The target is the bacterial ribonuclease VapC.

Target sequence: MAFVLDCSVALAWVLPDEGNAYADGLLDRLVAEGAVVPPVWPLEVGNVLLTALRQRRIRQTELEPIIERLERLPIEIDIGATDHALAAVLVLAGQHGLTTYDASYLDLAQRRKLPLATLDKKLRAACLAAKVEVL

Starting minibinder sequence: DRERRRRLRREAVRLAHAALRRFLDERGERAFRRWKARNGYDYRRYSDGFLYRYFERLLFFDYYFAFLDALLQ

This is the structural model for those sequences.
Amino acid sequence: MAFVLDCSVALAWVLPDEGNAYADGLLDRLVAEGAVVPPVWPLEVGNVLLTALRQRRIRQTELEPIIERLERLPIEIDIGATDHALAAVLVLAGQHGLTTYDASYLDLAQRRKLPLATLDKKLRAACLAAKVEVL
Amino acid sequence: DRERRRRLRREAVRLAHAALRRFLDERGERAFRRWKARNGYDYRRYSDGFLYRYFERLLFFDYYFAFLDALLQ
């Protein structure tokens, strides 16, 4: 079964300094079953990669392979839910004390009836309150 | 043909783990030292444990995509 993938979990797979046991335990499931992400996801990933390059956490020669790996992974961007995104995301953000970016992940998990993979404590708590399975 | 691709991805995962385990058991330490030496300045902030896990992940991706490409051929 697919799952909603938080940006930070994906970065743990491709950056040297972000690795952790939680993300490692989900990599096989991701590559076999696939993941779904909100439209903000590629911009969040891009911003973190750009920051990591500027901080010399990765070299320029590492950037293209990282992007290629991410692009080859079975990660679907959920473009079909945009018509009501502002209102729905604002309601969830307000209800759970989330940013609108984090609320977009919760909204996606609710609409698709999928579990959510995240290490963010506020987002995990919001999943419990909203009865969304958090991995 | 989404179901076929899912089955092939699962098979590629199994093949990748088998190949990775064999490689690491036989040559992992030597390969890691060489890899670390080529990339040392980028990773000097982190323990060998973190770097070894990153090295393993990069190898996993290499094996996985190679097996997946062969299976999808």
């Amino acid at each position: 079964m697919a799952f909603v993938l938080d940006c930070s979990v994906a970065l743990a797979w491709v950056l040297p300094d972000e690795g952790n046991a939680y993300a490692d335990g989900l990599l096989d499931r991701l590559v076999a079953e696939g993941a779904v992400v909100p439209p903000v996801w590629p911009l969040e990933v891009g911003n973190v990669l750009l920051t990591a390059l500027r901080q010399r956490r990765i070299r320029q020669t590492e950037l293209e392979p990282i992007i290629e790996r991410l692009e080859r992974l079975p990660i679907e961007i959920d473009i079909g839910a945009t018509d009501h995104a502002l209102a729905a995301v604002l309601v969830l953000a307000g209800q759970h004390g989330l940013t609108t970016y984090d609320a977009s992940y919760l909204d996606l998990a609710q609409r698709r009836k999928l579990p959510l993979a995240t290490l963010d404590k506020k987002l995990r708590a919001a999943c419990l309150a909203a009865k969304v399975e958090v991995l | 043909d989404r179901e076929r691709r899912r089955r092939l991805r699962r098979e590629a995962v199994r093949l990748a783990h088998a190949a990775l385990r064999r490689f690491l058991d036989e040559r992992g330490e030597r390969a890691f030292r060489r890899w670390k030496a080529r990339n040392g300045y980028d990773y000097r902030r982190y323990s060998d444990g973190f770097l070894y896990r990153y090295f393993e992940r990069l190898l996993f991706f290499d094996y996985y995509f190679a097996f997946l490409d062969a299976l999808l051929q």

All structures and all changes in binding described here are computed predictions, and none has been confirmed by measurement.

The first design puts phenylalanine in place of Tyr41, a binder loop residue that only grazes the target's Arg59. Scoring this mutation suggests that predicted binding is unchanged. Phe41 brushes the target's Arg59 and Glu62, so the hydroxyl it lacks was probably doing little in this setting. The starting design remains the incumbent, the best so far and the one to which the next mutation is applied.

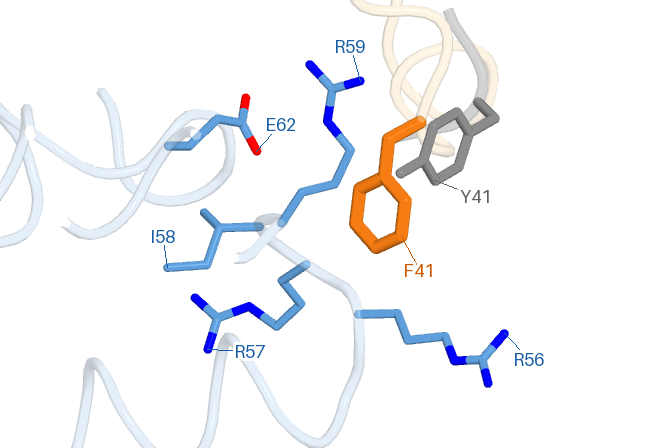
Phenylalanine (orange) in place of the binder's Tyr41 (gray), with target residues Arg56, Arg57, Ile58, Arg59 and Glu62 in blue. Throughout, dashed lines are the polar contacts of just the one model drawn; some don't hold up in repeat predictions, and the text doesn't count them.

Next comes arginine in place of Tyr52, which lies in the binder's second helix and has no lasting contact with the target. From what the model says, this likely has no effect on binding. Arg52 does not engage the target either. Nearby contacts shift, with the binder's Tyr54 trading a hydrogen bond to the backbone of target Val14 for one to target Glu62, but there is no evident net gain and the incumbent stays.

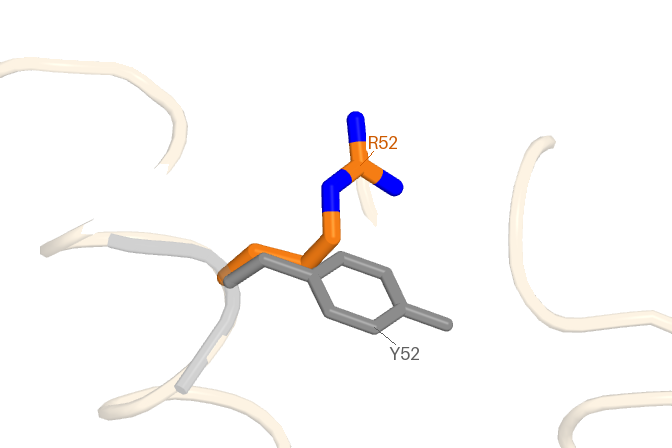
Arginine in place of the binder's Tyr52, with no target residue near enough to draw.

The third design combines glutamate in place of Arg30, a first-helix residue with no stable target contact, and phenylalanine in place of Tyr41, which grazes target Arg59. It seems that the pair, when placed in the incumbent, is inconsequential for predicted binding. Glu30 finds no partner, and Phe41 only skims the target's Pro16 and Glu62. Neither position appears to bear much load here, and neither mutation is kept.

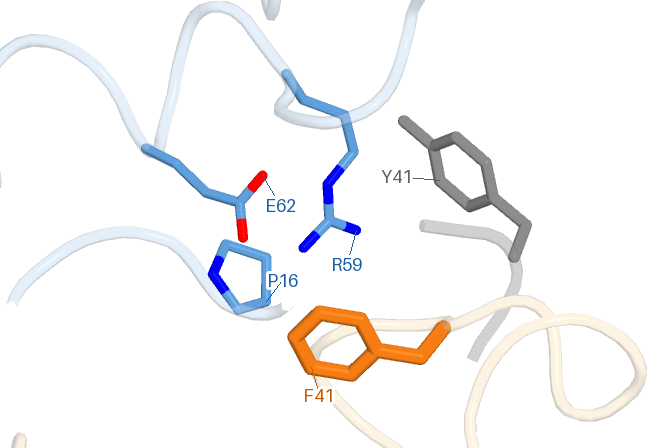
Phenylalanine in place of the binder's Tyr41, beside target Pro16, Arg59 and Glu62.

Now consider glutamate in place of Arg9. This first-helix arginine hydrogen-bonds to the backbone of target Val31 and rests against both that valine and target Pro74. The prediction is for much poorer binding. Glu9 hardly reaches either residue. Although the binder's Arg6 gains a hydrogen bond to the backbone of target Glu33, its Arg10 loses a salt bridge to Glu33, its Val13 loses contact with target Asp28, and its Tyr64 loses a hydrogen bond to the Val31 backbone. Glutamate is shorter than arginine, cannot donate a hydrogen bond to a backbone carbonyl, and brings negative charge to an acidic stretch of the target, all of which plausibly unsettles the patch. Arg9 stays.

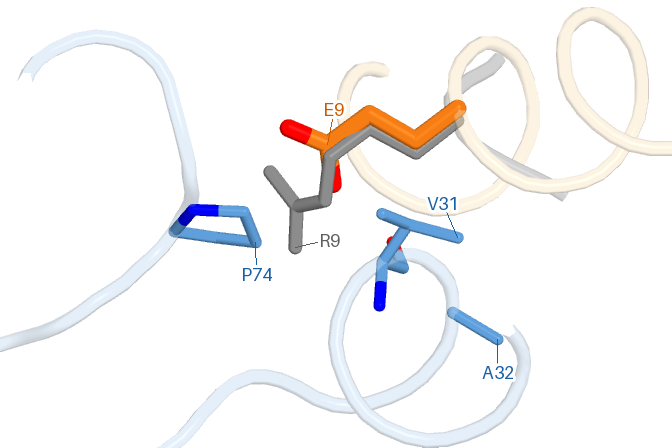
Glutamate in place of the binder's Arg9, beside target Val31, Ala32 and Pro74.

The following design has glycine in place of Phe50, a second-helix residue that lightly touches target Gly19. According to the model, this likely enhances binding. Gly50 itself only grazes target Pro16, but the binder's Tyr46 now settles against that proline. Glycine usually destabilizes a helix, so the benefit may come from removing a bulky ring that contributed little and letting the neighboring loop sit closer. This design becomes the incumbent, and Gly50 is carried forward.

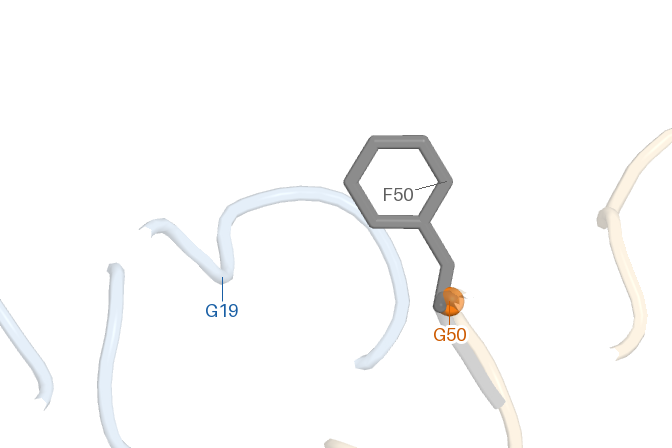
Glycine in place of the binder's Phe50, beside target Gly19.

Two second-helix mutations follow: histidine in place of Arg57 and phenylalanine in place of Leu58. The binder's Arg57 hydrogen-bonds to the backbones of target Ala12 and Trp13, lies against Trp13 and forms a salt bridge with target Asp24, while Leu58 just reaches target Arg69. In the incumbent, the pair seems unfavorable to predicted binding. His57 keeps the Trp13 contacts, but loses the bond to Ala12 and offers Asp24 a hydrogen bond instead of a salt bridge. Phe58 leans on Arg69, and farther away the binder's Arg9 and Tyr54 lose hydrogen bonds to the target backbone. A short, mostly neutral histidine is probably a poor substitute for arginine here, though this design cannot separate the two mutations. Both are dropped.

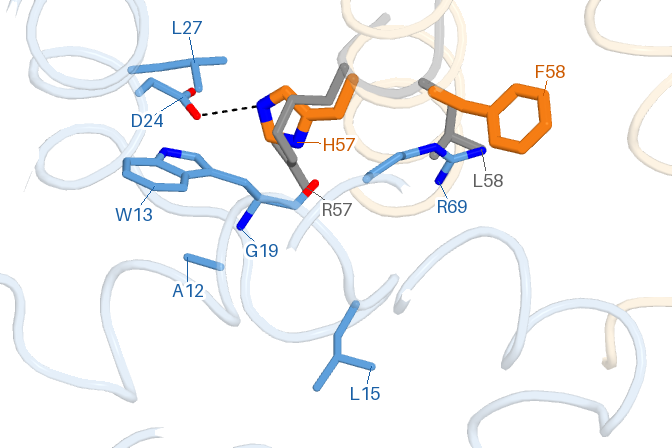
Histidine and phenylalanine in place of the binder's Arg57 and Leu58, with target residues including Ala12, Trp13, Asp24 and Arg69.

The next design places alanine at the position of Arg45 and asparagine in place of Tyr54. The binder's Arg45, in the loop, lies against the target's own Arg57 despite their like charges. Tyr54, in the second helix, covers target Leu15 and Pro16 and hydrogen-bonds to the backbone of target Val14. Scoring the pair suggests far weaker predicted binding. Ala45 makes no lasting contact, and Asn54 retains only Pro16. Since removing a repulsion should do little harm, the likelier cause is the loss of the tyrosine's broad ring from a nonpolar patch, although neither mutation is tested alone. The incumbent stands.

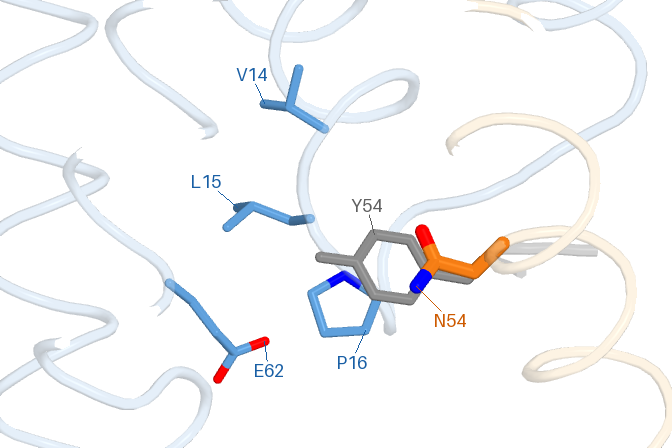
Asparagine in place of the binder's Tyr54, beside target Val14, Leu15, Pro16 and Glu62.

Glutamate in place of Arg38 reverses the charge of a first-helix residue that brushes target Arg59. From what the model says, binding is likely unaffected. Glu38 makes the same glancing contact and forms no salt bridge. Opposite charges at an exposed edge are screened by water, which may be why the reversal earns nothing. It is not kept.

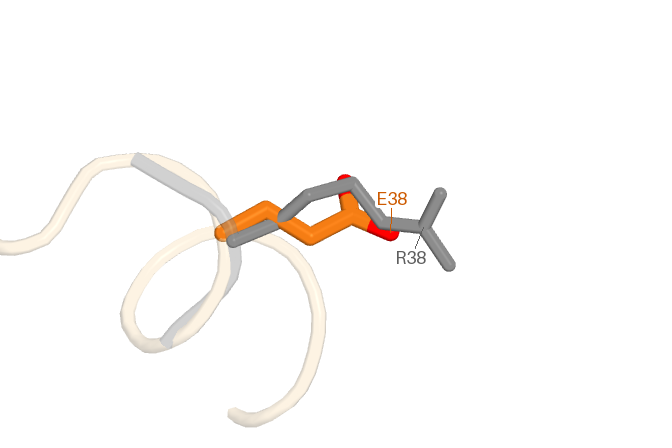
Glutamate in place of the binder's Arg38, with no target residue close enough to show.

Another design pairs alanine in place of Val13 with glutamate in place of Ala70. Val13, in the first helix, sits against target Asp28 and Val31, whereas Ala70, in the second, has no regular partner on the target. It seems that these mutations together are favorable to predicted binding. Ala13 only grazes Val31, and Glu70 makes no stable contact, so the contacts do not explain the gain. Alanine suits a helix better than valine and may ease crowding, while glutamate may offset some of the binder's positive charge, but neither can be credited alone. The new incumbent carries Ala13, Gly50 and Glu70.

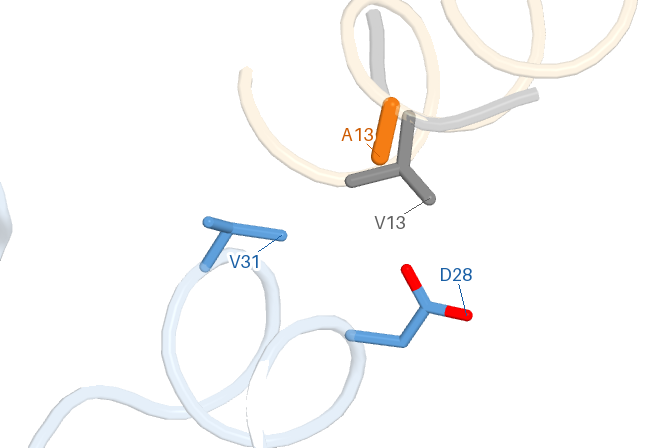
Alanine in place of the binder's Val13, beside target Asp28 and Val31.

Phenylalanine in place of Tyr41 is now tried on this incumbent, where the loop tyrosine rests on target Pro16 and hydrogen-bonds to target Glu62. The calculation suggests much poorer binding. Phe41 still meets Pro16 but has no hydroxyl for Glu62. The first helix also rearranges: the binder's Arg9 gives up its hydrogen bond to target Val31 and its contact with target Pro74, gaining a salt bridge with target Asp28. The same mutation was neutral twice before, probably because the hydroxyl then had no partner, so a result on one background need not transfer to another. Tyr41 is retained.

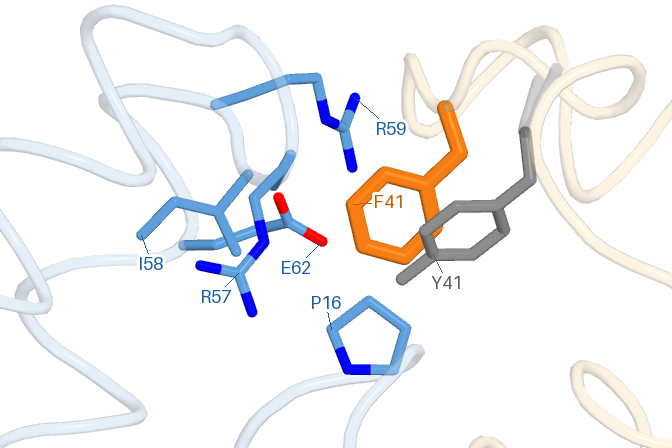
Phenylalanine in place of the binder's Tyr41, with target Pro16, Arg57, Ile58, Arg59 and Glu62.

Next are serine in place of Tyr54 and glutamine in place of Leu58, both in the second helix. The tyrosine covers target Leu15 and Pro16, and the leucine skims target Arg69. The model indicates that the pair likely diminishes binding. Ser54 touches Pro16 and hydrogen-bonds to the backbones of target Leu15 and Asp17, while Gln58 lies against Arg69. New hydrogen bonds must pay for displacing water and may not make up for a lost aromatic ring, though Gln58 could share the blame. Neither mutation is adopted.

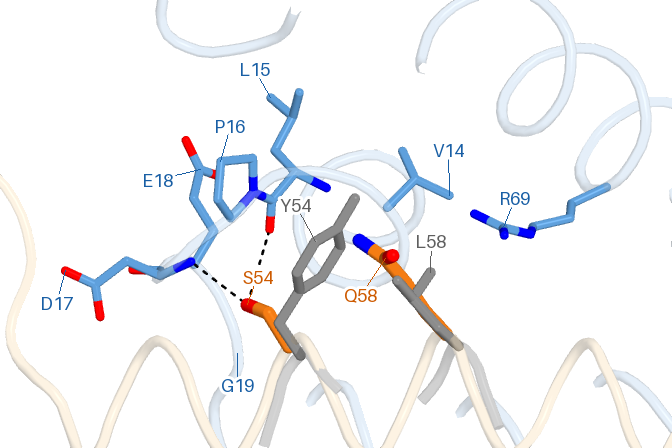
Serine and glutamine in place of the binder's Tyr54 and Leu58, with target residues including Leu15, Pro16, Asp17 and Arg69.

Asparagine in place of Arg27 alters a first-helix position with no persistent target contact. Placed in the incumbent, it appears inconsequential for predicted binding. Asn27 also stays out of the interface, the probable reason for the tie. Elsewhere the binder's Arg45 gains a salt bridge with target Asp17, and its Arg57 loses a hydrogen bond to the backbone of target Leu15. The incumbent is unchanged.

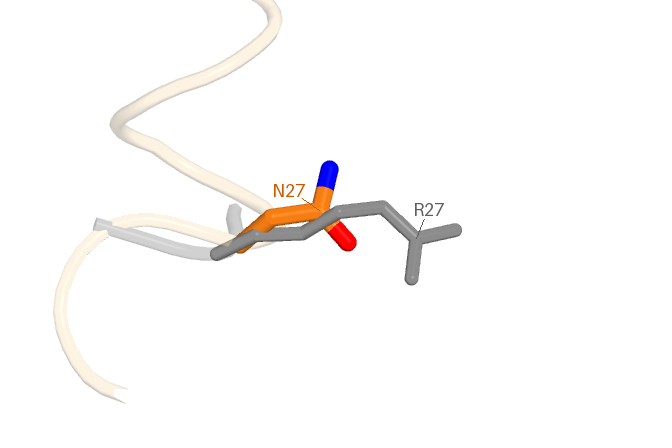
Asparagine in place of the binder's Arg27, with no target residue within drawing range.

Phenylalanine in place of Leu58 now comes by itself, replacing the second-helix leucine that just reaches target Arg69. Scoring it suggests poorer predicted binding. Phe58 presses against Arg69 and no contact is lost, so the contacts alone give no explanation. Phenylalanine and glutamine both engage Arg69 more than leucine does, and both appear only in designs that fare worse, hinting that a closer approach here is unhelpful. The result also means that His57 need not account for the whole loss in the earlier pair. Leu58 stays.

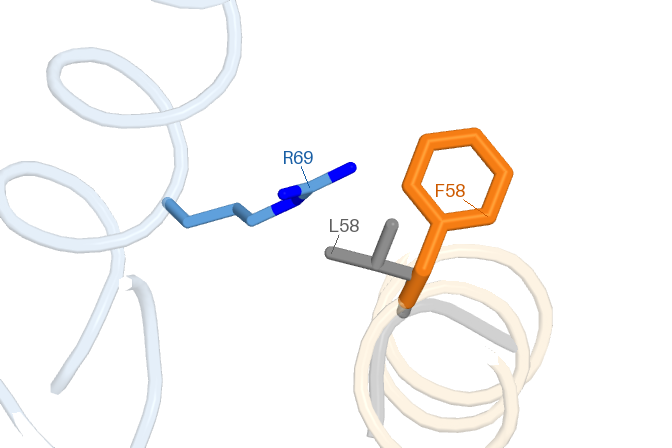
Phenylalanine in place of the binder's Leu58, beside target Arg69.

Alanine in place of Gln73 changes the binder's C-terminal residue, which has no settled contact with the target. From what the model says, this likely leaves binding as it is. Ala73 is equally unengaged, as might be expected at a free chain end, and is not carried forward.

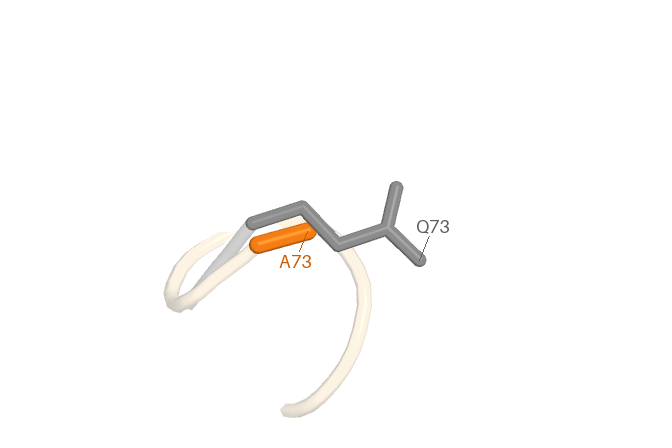
Alanine in place of the binder's Gln73, with no target residue near enough to appear.

The next design has phenylalanine in place of Tyr46 and alanine in place of Gly50. The loop residue Tyr46 lies against target Pro16 and Asp17 and hydrogen-bonds to the backbone of the target's Arg57, while Gly50 grazes Pro16. The pair seems to make no difference to predicted binding. Phe46 loses the hydrogen bond but touches all three target residues, and Ala50 still skims Pro16, although the binder's Tyr41 comes off that proline. Unless the two effects cancel, the ring matters more than the hydroxyl at position 46, and position 50 has room for a methyl group. The incumbent holds.

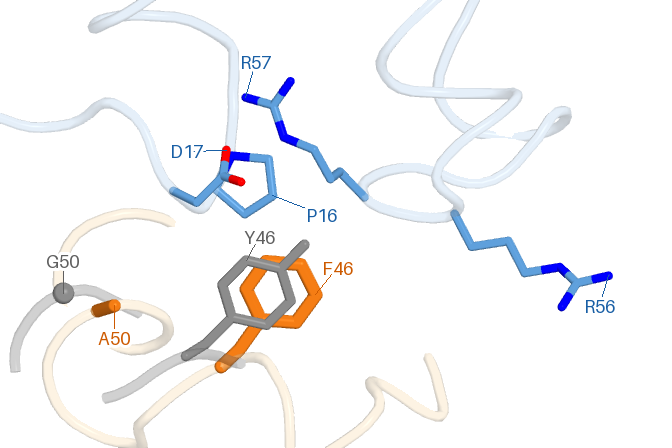
Phenylalanine and alanine in place of the binder's Tyr46 and Gly50, with target Pro16, Asp17, Arg56 and Arg57.

Glycine in place of Arg45 is then combined with glutamate in place of Asp62. The loop arginine sits near the like-charged target Arg57, and the binder's Asp62, in the second helix, has no lasting target contact. The computed result suggests unchanged binding. Neither new residue engages the target, though the binder's Arg44 gains a hydrogen bond to the backbone of target Arg57. Arg45 thus looks dispensable, which supports the idea that losing Tyr54 caused the large drop in the design with Ala45 and Asn54. Neither mutation is kept.

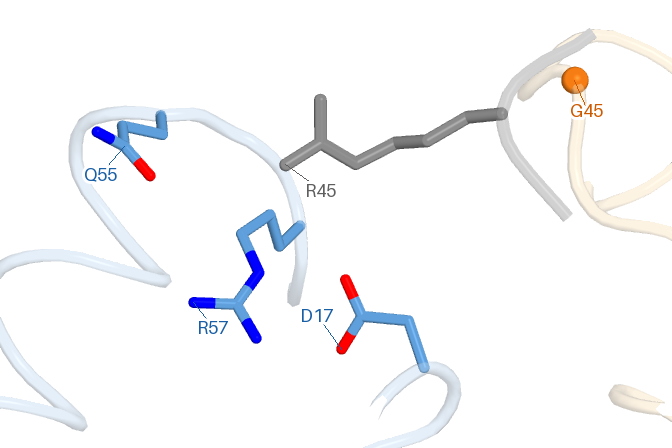
Glycine in place of the binder's Arg45, beside target Asp17, Gln55 and Arg57.

Valine in place of Leu20 shortens a first-helix side chain that has no stable partner on the target. By the model's account, this likely has no effect on binding. Val20 likewise stays clear of the target, and the binder apparently tolerates the smaller nonpolar residue. The incumbent keeps its leucine.

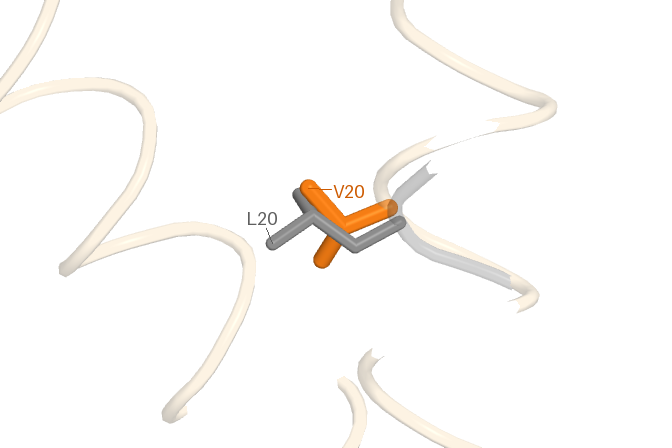
Valine in place of the binder's Leu20, with no target residue close enough to draw.

Glutamate in place of Arg38 returns on the present incumbent, where this first-helix arginine still brushes target Arg59. It seems inconsequential for predicted binding. Glu38 again makes only a fleeting contact with Arg59, suggesting that the position is too peripheral for its charge to matter on either background. The mutation is set aside.

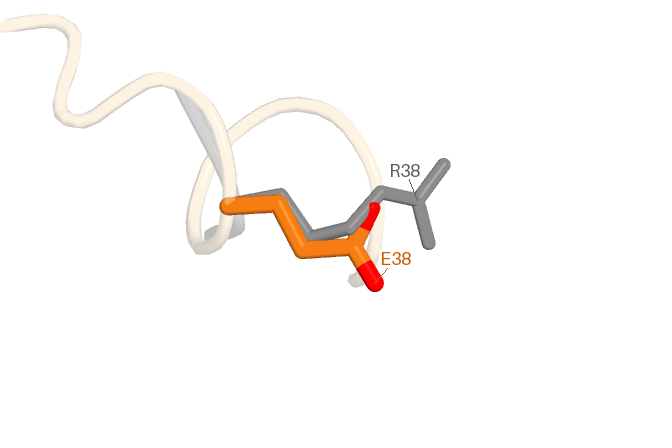
Glutamate in place of the binder's Arg38, with no target residue in drawing range.

The best design overall therefore has alanine in place of Val13, glycine in place of Phe50 and glutamate in place of Ala70. It is predicted to bind better than the starting design, and its interface is modelled with confidence.

Final sequence: DRERRRRLRREAARLAHAALRRFLDERGERAFRRWKARNGYDYRRYSDGGLYRYFERLLFFDYYFAFLDELLQ

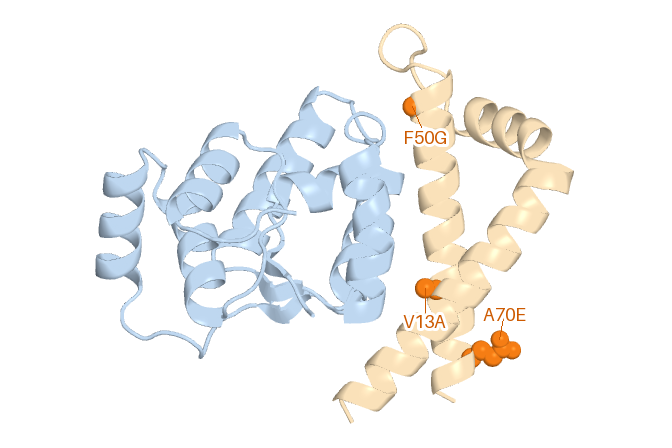
The whole final complex, with the target in pale blue, the binder in pale orange and the side chains that differ from the start as orange spheres.

Against this target, the predictions favor long, positively charged hydrogen-bond donors at two binder positions. Arg9 reaches the backbone of target Val31, and Arg57 reaches the backbones of target Ala12, Trp13 and Leu15 while pairing with target Asp24, though it was changed only alongside another residue. They also favor aromatic rings around target Pro16: tyrosine at binder position 41, whose hydroxyl meets target Glu62, tyrosine or phenylalanine at 46, and probably tyrosine at 54.

The rest of the modelled interface was never mutated, so its importance is inferred from contacts alone. The binder's Phe60, Phe61, Tyr64 and Phe65 cover a largely nonpolar target surface that includes Trp13, Leu27, Val31 and Leu73. Around it, the binder's Arg10, His17 and Asp69 pair with target Glu33, Asp28 and Arg72, respectively.

Small residues are favored at binder position 50 and possibly at 13, where alanine helped in company with Glu70, while changes outside the interface or at its rim mostly leave predicted binding alone. The predictions argue against an acidic residue at position 9, phenylalanine at 58, small polar replacements for Tyr54, and removing the hydroxyl of Tyr41 once it has a partner on the target.